Side-chain swaps in a minibinder against ThiS

The target is the sulfur carrier protein ThiS from Verrucomicrobiota.

Target sequence: MSIQLNGKPHPLTAPITLSALLESLGLGGKPVVAELNGQPVLPRNFPSSQIQPGDSLEIITLAAGG

Starting binder sequence: MAEEFEEFEFDESNGSFSDEKFLNYIIFLIEIFLEQGWSEKEFQRITLEFFRRRGGKNPDERKYYKKNRKELIKIIRKIKKMQ

In silico complex, binder last:
């Protein structure tokens, strides 16, 4: 069971919120643009947006490193 | 911004995707910018990356953003003034 995260499989066996997913990726509180199944998601909706197996998620953040 | 979104009609797709979809994406990015308090540099970098990723799916959006980025910055400055 997985989602597509930026075009790559990411394990997910049960629904979680987008905010929880972002925290697990180390992106909590960072500038992030998200699209869930081709639909833009505003940051205020991250805690209420459910990510389910089979979803496609695009996440854009600033690259580290410089 | 919500006001601008309400005035747009989706009854035609003829004007190219860029008239409606591009504007919707710009409004979306501006809303995030205001919500998260990005700097203008952060907005420009993330917006460019957003359209670069979409350029593989729709290269016209990236070209359109690059052509109009200066006008976009003027709009952003106007919105910040309204804060």
């Amino acid at each position: 069971m997985s989602i597509q995260l930026n075009g790559k499989p990411h394990p997910l066996t049960a629904p979680i919120t987008l905010s929880a997913l972002l925290e697990s990726l180390g992106l909590g509180g960072k500038p992030v643009v998200a699209e869930l199944n081709g639909q833009p998601v505003l940051p205020r909706n991250f805690p209420s947006s459910q990510i389910q197996p089979g979803d496609s998620l695009e996440i854009i953040t600033l690259a580290a490193g410089g | 911004m919500a006001e601008e979104f309400e005035e747009f009609e989706f009854d035609e797709s003829n004007g190219s995707f860029s008239d409606e979809k591009f504007l919707n994406y710009i409004i979306f990015l501006i809303e995030i910018f205001l919500e998260q308090g990005w700097s203008e540099k952060e907005f420009q970098r993330i917006t460019l990356e957003f359209f670069r990723r979409r350029g593989g799916k729709n290269p016209d959006e990236r070209k359109y953003y690059k052509k109009n980025r200066k006008e976009l910055i003027k709009i952003i400055r106007k919105i910040k003034k309204m804060q």

All structures here are computer models, and every effect on binding is predicted from them rather than measured.

1. Problem: Binder Leu29, in helix 2, grazes target Val33, while binder Phe50, in helix 3, rests on target Val33 and Ile60. If we introduce L29F+F50Y, should we expect the binder to improve? Solution: No, expect a decline, so the starting design remains the parent sequence. The mutant has no reliable modelled placement. Burying tyrosine's hydroxyl may be costly, but the two swaps are not separated.

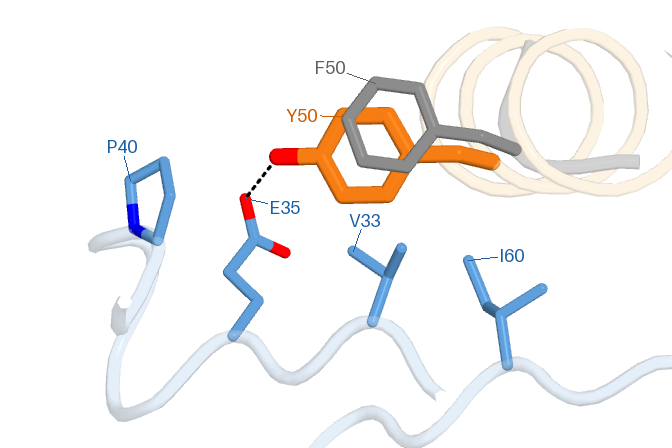
F50Y, with the old side chain gray, the new one orange, and target Val33, Glu35, Pro40 and Ile60 blue. These views use one predicted model apiece and draw its polar contacts as dashes; the description keeps to bonds found in a majority of the models.

2. Problem: Binder Glu35, in helix 2, forms a salt bridge with target Arg44. Is E35R neutral as far as binding goes? Solution: No, it is predicted to be detrimental and is dropped. No dependable complex emerges, probably because like charges replace an attractive pair.

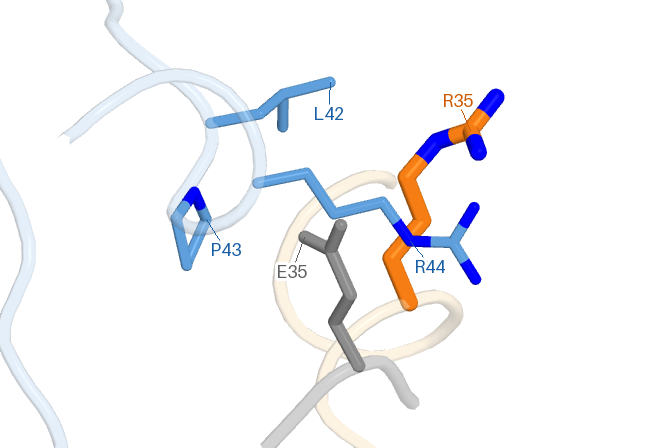
E35R beside target Leu42, Pro43 and Arg44.

3. Problem: Binder Ile32, in helix 2, touches target Val33 and Pro43. Could I32V weaken the interaction? Solution: Unlikely; it is predicted to strengthen it, and joins the parent sequence. Valine keeps only the contact with target Pro43. It may let neighbouring residues settle better, though the contacts alone do not explain the gain.

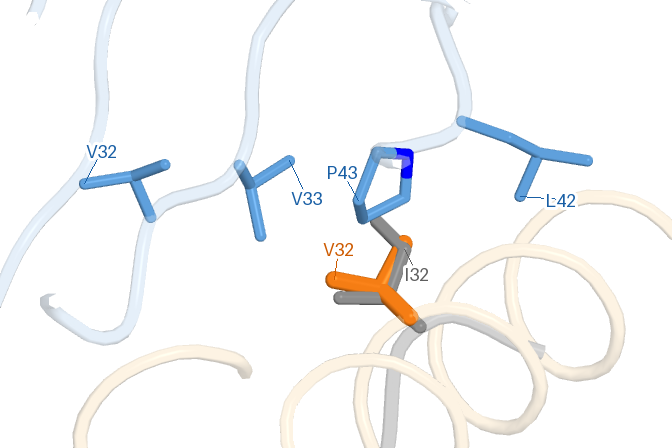
I32V beside target Val32, Val33, Leu42 and Pro43.

4. Problem: Binder Phe28, in helix 2, nestles against target Val33, Pro40, Val41 and Leu42, and binder Glu49, in helix 3, touches target Ile60. Does binding rise after F28Y+E49K? Solution: No, computed binding stays about flat, and the parent sequence stands. The packing persists, while tyrosine adds hydrogen bonds to the target backbone at Ala34 and Val41, and lysine at Thr61. These may merely replace bonds to water.

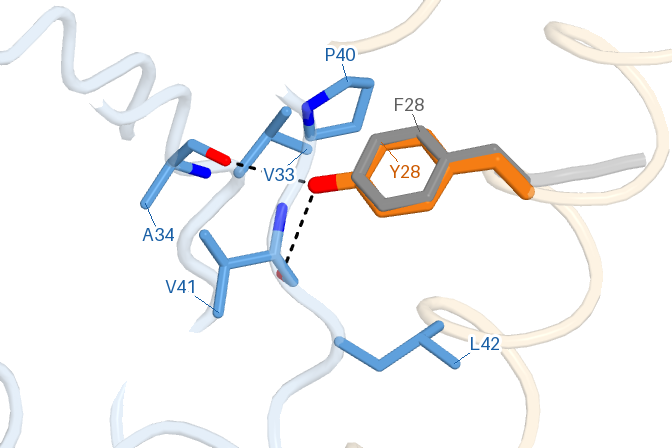
F28Y beside target Val33, Ala34, Pro40, Val41 and Leu42.

5. Problem: In binder helix 2, Ser18 has no lasting target contact, Leu29 touches target Val33, and Gln36 meets target Pro43 and hydrogen-bonds to the backbone of target Val32. Binder Glu49 touches target Ile60. Is S18E+L29F+Q36E+E49K predicted to be the better binder? Solution: Yes, predicted better, and all four swaps are kept. Binder Glu18 makes no steady contact, Phe29 lies on target Val33, and binder Glu36 keeps target Pro43 but loses the hydrogen bond. Binder Lys49 again bonds to the backbone of target Thr61. Elsewhere, binder Tyr25 gains a hydrogen bond to target Glu35, and binder Trp38 reaches target Val32. A closer overall fit is plausible, but no single swap can be credited.

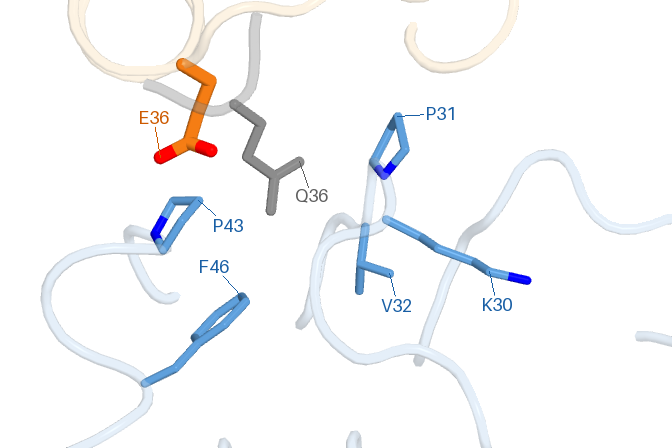
Q36E beside target Lys30, Pro31, Val32, Pro43 and Phe46.

6. Problem: Binder Arg53, in helix 3, forms a salt bridge with target Glu58 and leans on target Ile60. Does R53K reduce affinity? Solution: No, predicted affinity is much the same, and arginine stays. Lysine keeps both contacts, suggesting that either long, positive side chain serves.

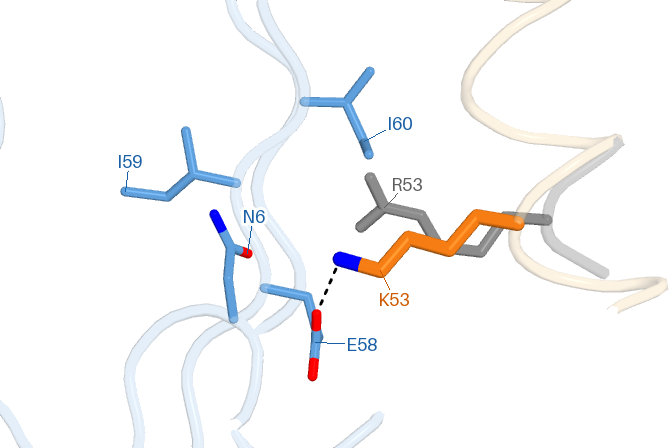
R53K beside target Asn6, Glu58, Ile59 and Ile60.

7. Problem: In helix 3, binder Glu42 lies against target Leu62, and binder Arg54 forms a salt bridge with target Glu35. If we introduce E42L+R54K, should we expect improvement? Solution: Yes, a large improvement is expected, and both swaps enter the parent sequence. Leucine covers target Pro31 as well as Leu62, and lysine preserves the salt bridge. Replacing a charge beside a nonpolar patch is a likely benefit, although neither swap is tested alone.

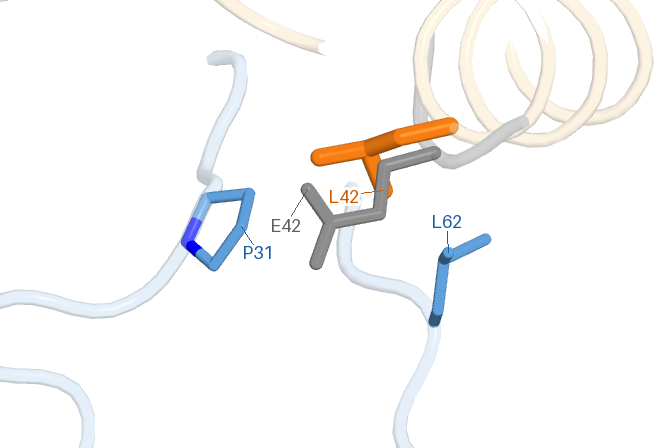
E42L beside target Pro31 and Leu62.

8. Problem: Binder Phe28 still spans target Val33, Pro40, Val41 and Leu42. Is F28I a neutral change? Solution: No, it is predicted to be highly detrimental and is discarded. Isoleucine loses target Val33 and Val41, although binder Val32 gains contact with target Pro43. A short, branched side chain apparently cannot cover this patch as a broad ring does.

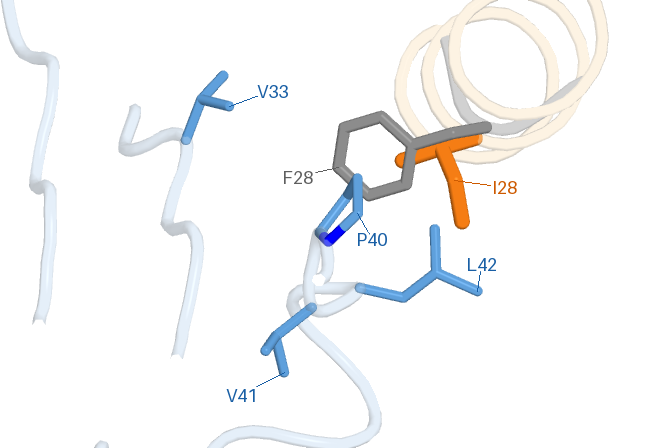
F28I beside target Val33, Pro40, Val41 and Leu42.

9. Problem: Binder Glu31, in helix 2, touches target Leu42, while the binder's own Leu42 covers target Pro31 and Leu62. Could E31N+L42I weaken the interaction? Solution: Unlikely; it is expected to stay similar, and neither swap is kept. Both positions retain their partners, suggesting some tolerance, while binder Ile46 trades target Pro31 for Ile60 and Thr61.

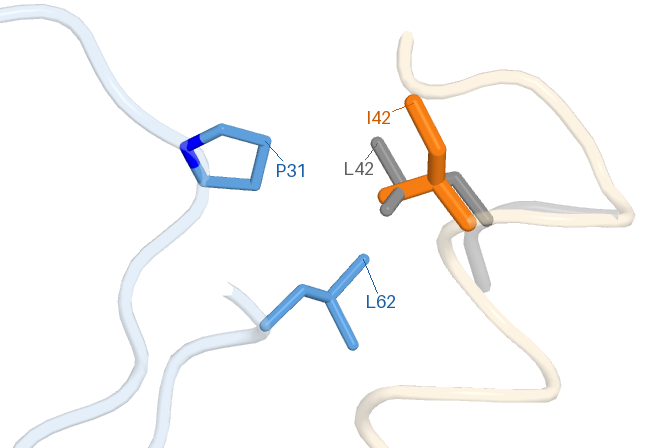
L42I beside target Pro31 and Leu62.

10. Problem: Binder Ser16 sits in a loop with no persistent target contact. Determine whether binding rises after S16P. Solution: Predicted binding stays flat, and serine is retained. Proline makes no steady contact either, so any stiffening of this loop seems to matter little.

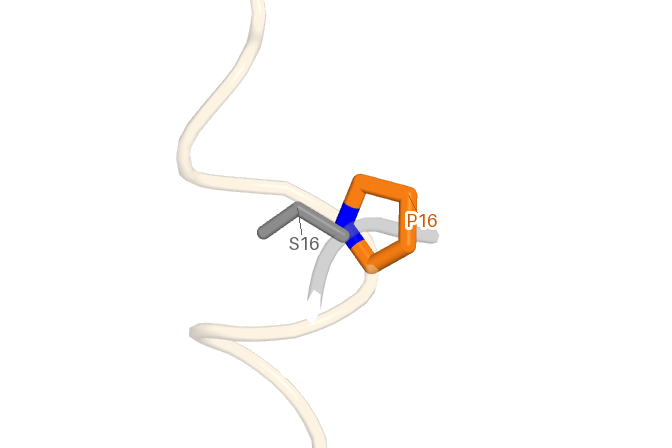
S16P, with no target residue near enough to draw.

11. Problem: In helix 2, binder Glu31 and Glu36 touch target Leu42 and Pro43, respectively. Is the E31D+E36P mutant predicted to be the better binder? Solution: No, predicted far worse, and it is set aside. Aspartate keeps its contact, but proline does not. Binder Trp38 loses target Val33 and binder Ile46 loses target Pro31, though binder Glu35 picks up target Pro43. Proline lacks a backbone amide hydrogen and may distort the helix, but aspartate could contribute too.

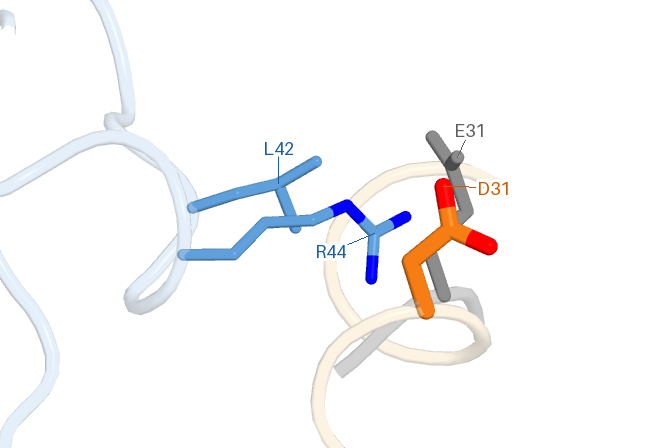
E31D beside target Leu42 and Arg44.

12. Problem: Binder Val32 now only brushes target Leu42 and Pro43. Does V32L reduce affinity? Solution: No, modelled affinity is about unchanged, and valine stays. Leucine meets both residues more fully without evident benefit. Since leucine is as large as isoleucine, size alone probably does not explain valine's earlier advantage.

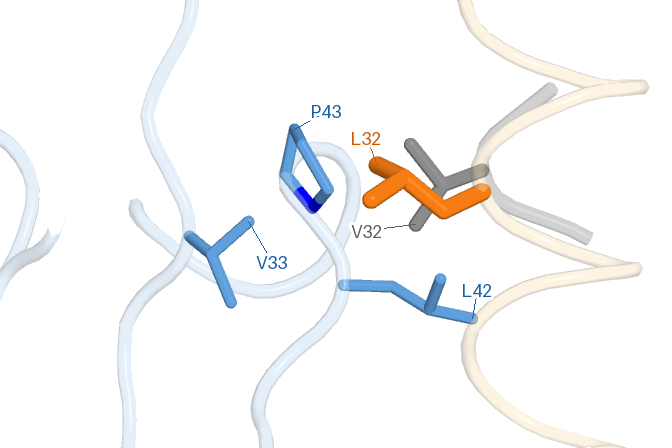
V32L beside target Val33, Leu42 and Pro43.

13. Problem: Binder Glu35 lies along target Arg44 and pairs with its charge. If we introduce E35Q, should we expect improvement? Solution: No, expect a decline, so glutamate stays. Glutamine keeps the packing but loses the salt bridge. Together with E35R, this suggests that the negative charge itself matters.

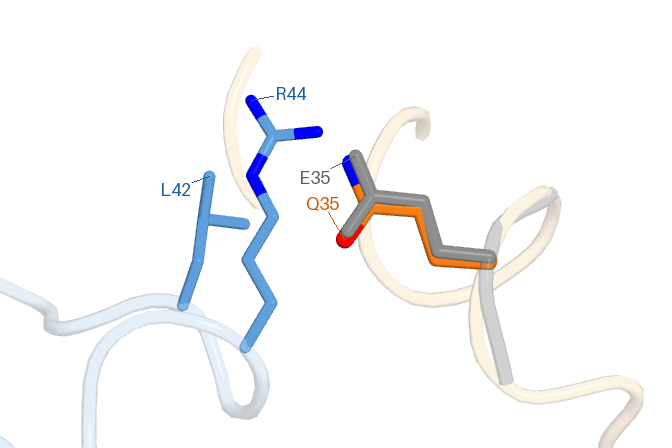
E35Q beside target Leu42 and Arg44.

14. Problem: Binder Phe28 covers target Val33 and Pro40 through Leu42, and binder Glu31 touches target Leu42. In helix 3, binder Leu42 meets target Pro31 and Leu62, and binder Arg45 also meets target Leu62. Is F28H+E31W+L42W+R45Y neutral for binding? Solution: No, it is predicted to be severely detrimental and is not kept. The mutant cannot be placed with confidence. Three bulky rings and a more polar residue at position 28 may spoil the fit, but their effects cannot be separated.

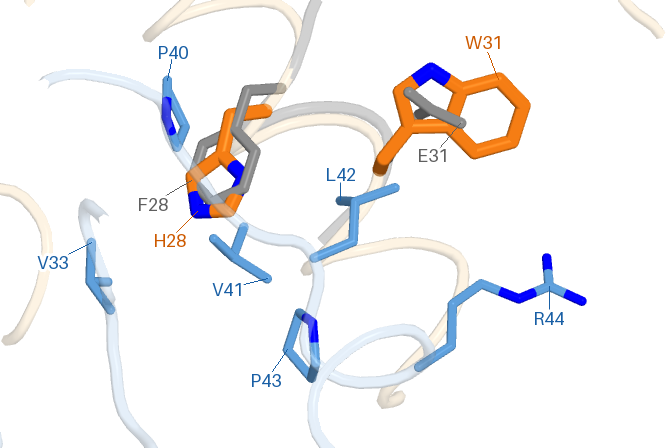
F28H+E31W beside target Val33 and Pro40 through Arg44.

15. Problem: Binder Phe50 sits against target Val33, Glu35 and Ile60. Could F50Q weaken the interaction? Solution: Yes, it is predicted to weaken it greatly, so phenylalanine stays. No convincing bound arrangement appears. A flexible, polar amide is probably a poor cover for these largely nonpolar target strands.

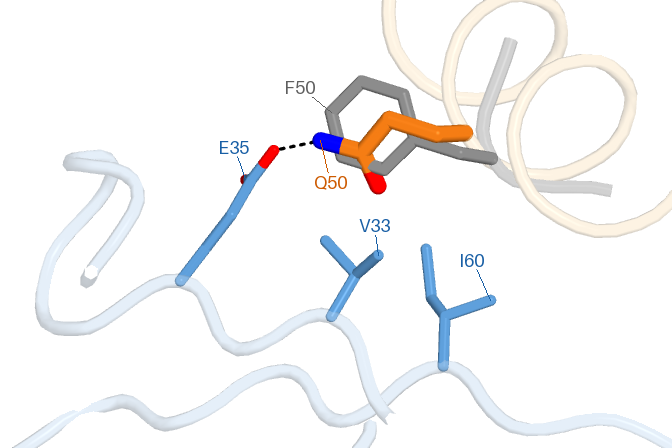
F50Q beside target Val33, Glu35 and Ile60.

16. Problem: Binder Tyr25, in helix 2, touches target Pro40 and hydrogen-bonds to target Glu35, while binder Phe50 covers target Val33, Glu35 and Ile60. Determine whether binding rises after Y25K+F50A. Solution: Computed binding falls sharply, and the parent sequence stands. The modelled complex is too uncertain to interpret. Removing both rings presumably strips away packing, though the share due to Y25K is unknown.

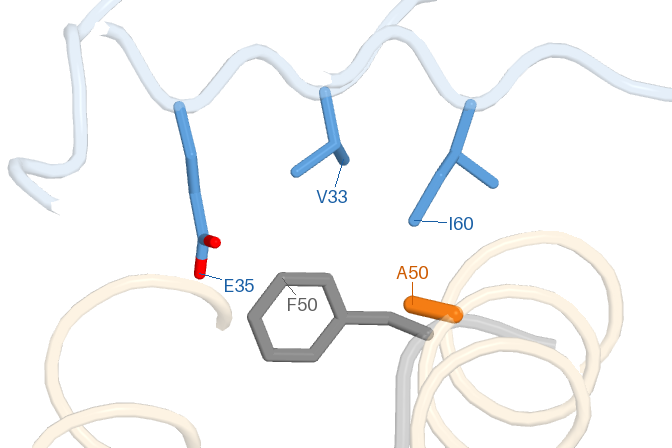
F50A beside target Val33, Glu35 and Ile60.

17. Problem: Binder Ile46, in helix 3, fits among target Pro31, Val33 and Leu62. Is the I46W mutant predicted to be the better binder? Solution: No, predicted far worse, and isoleucine stays. The model offers no trustworthy placement. Tryptophan is also hydrophobic, but is probably too large for this space.

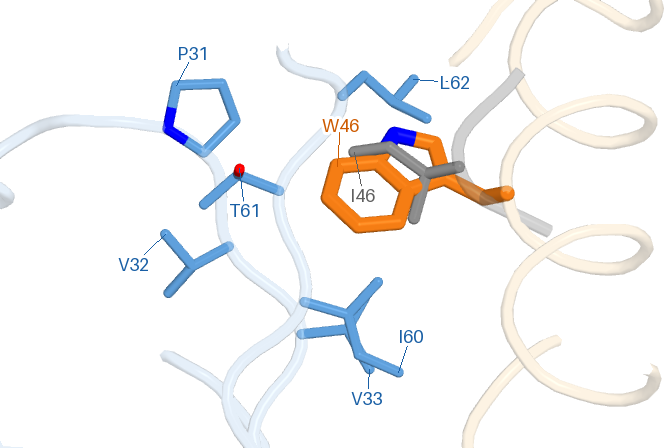
I46W beside target Pro31 through Val33 and Ile60 through Leu62.

The best design overall is mutant 7, which carries S18E+L29F+I32V+Q36E+E42L+E49K+R54K. It is predicted to bind far better than the starting design, through a confidently modelled interface.

Final binder sequence: MAEEFEEFEFDESNGSFEDEKFLNYIIFFIEVFLEEGWSEKLFQRITLKFFRRKGGKNPDERKYYKKNRKELIKIIRKIKKMQ

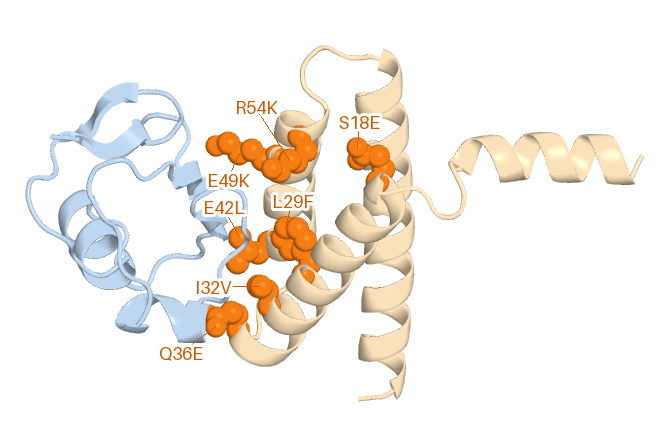
The whole final complex, with the target pale blue, the binder pale orange, and side chains that differ from the start as orange spheres.

Against ThiS, the predictions favor a hydrophobic centre presented by binder helices 2 and 3. They favor a broad aromatic ring at position 28 over target Val33 and Pro40 through Leu42, phenylalanine at 50 over target Val33 and Ile60, and medium aliphatic side chains at 42 and 46 beside target Pro31 and Leu62. Binder Tyr25, Phe29 and Trp38 extend this surface, though their separate contributions are untested, and valine or leucine suits position 32.

Around that centre, the predictions favor complementary charges: an acid at binder position 35 facing target Arg44, and arginine or lysine at 53 facing target Glu58. The best design also pairs binder Lys54 with target Glu35. Extra hydrogen bonds or contacts do not by themselves ensure a predicted gain. The changes to avoid are removing the charge at binder position 35, losing the ring at 28 or 50, placing tryptophan at 46 and, less certainly, putting tyrosine at 50 or proline at 36.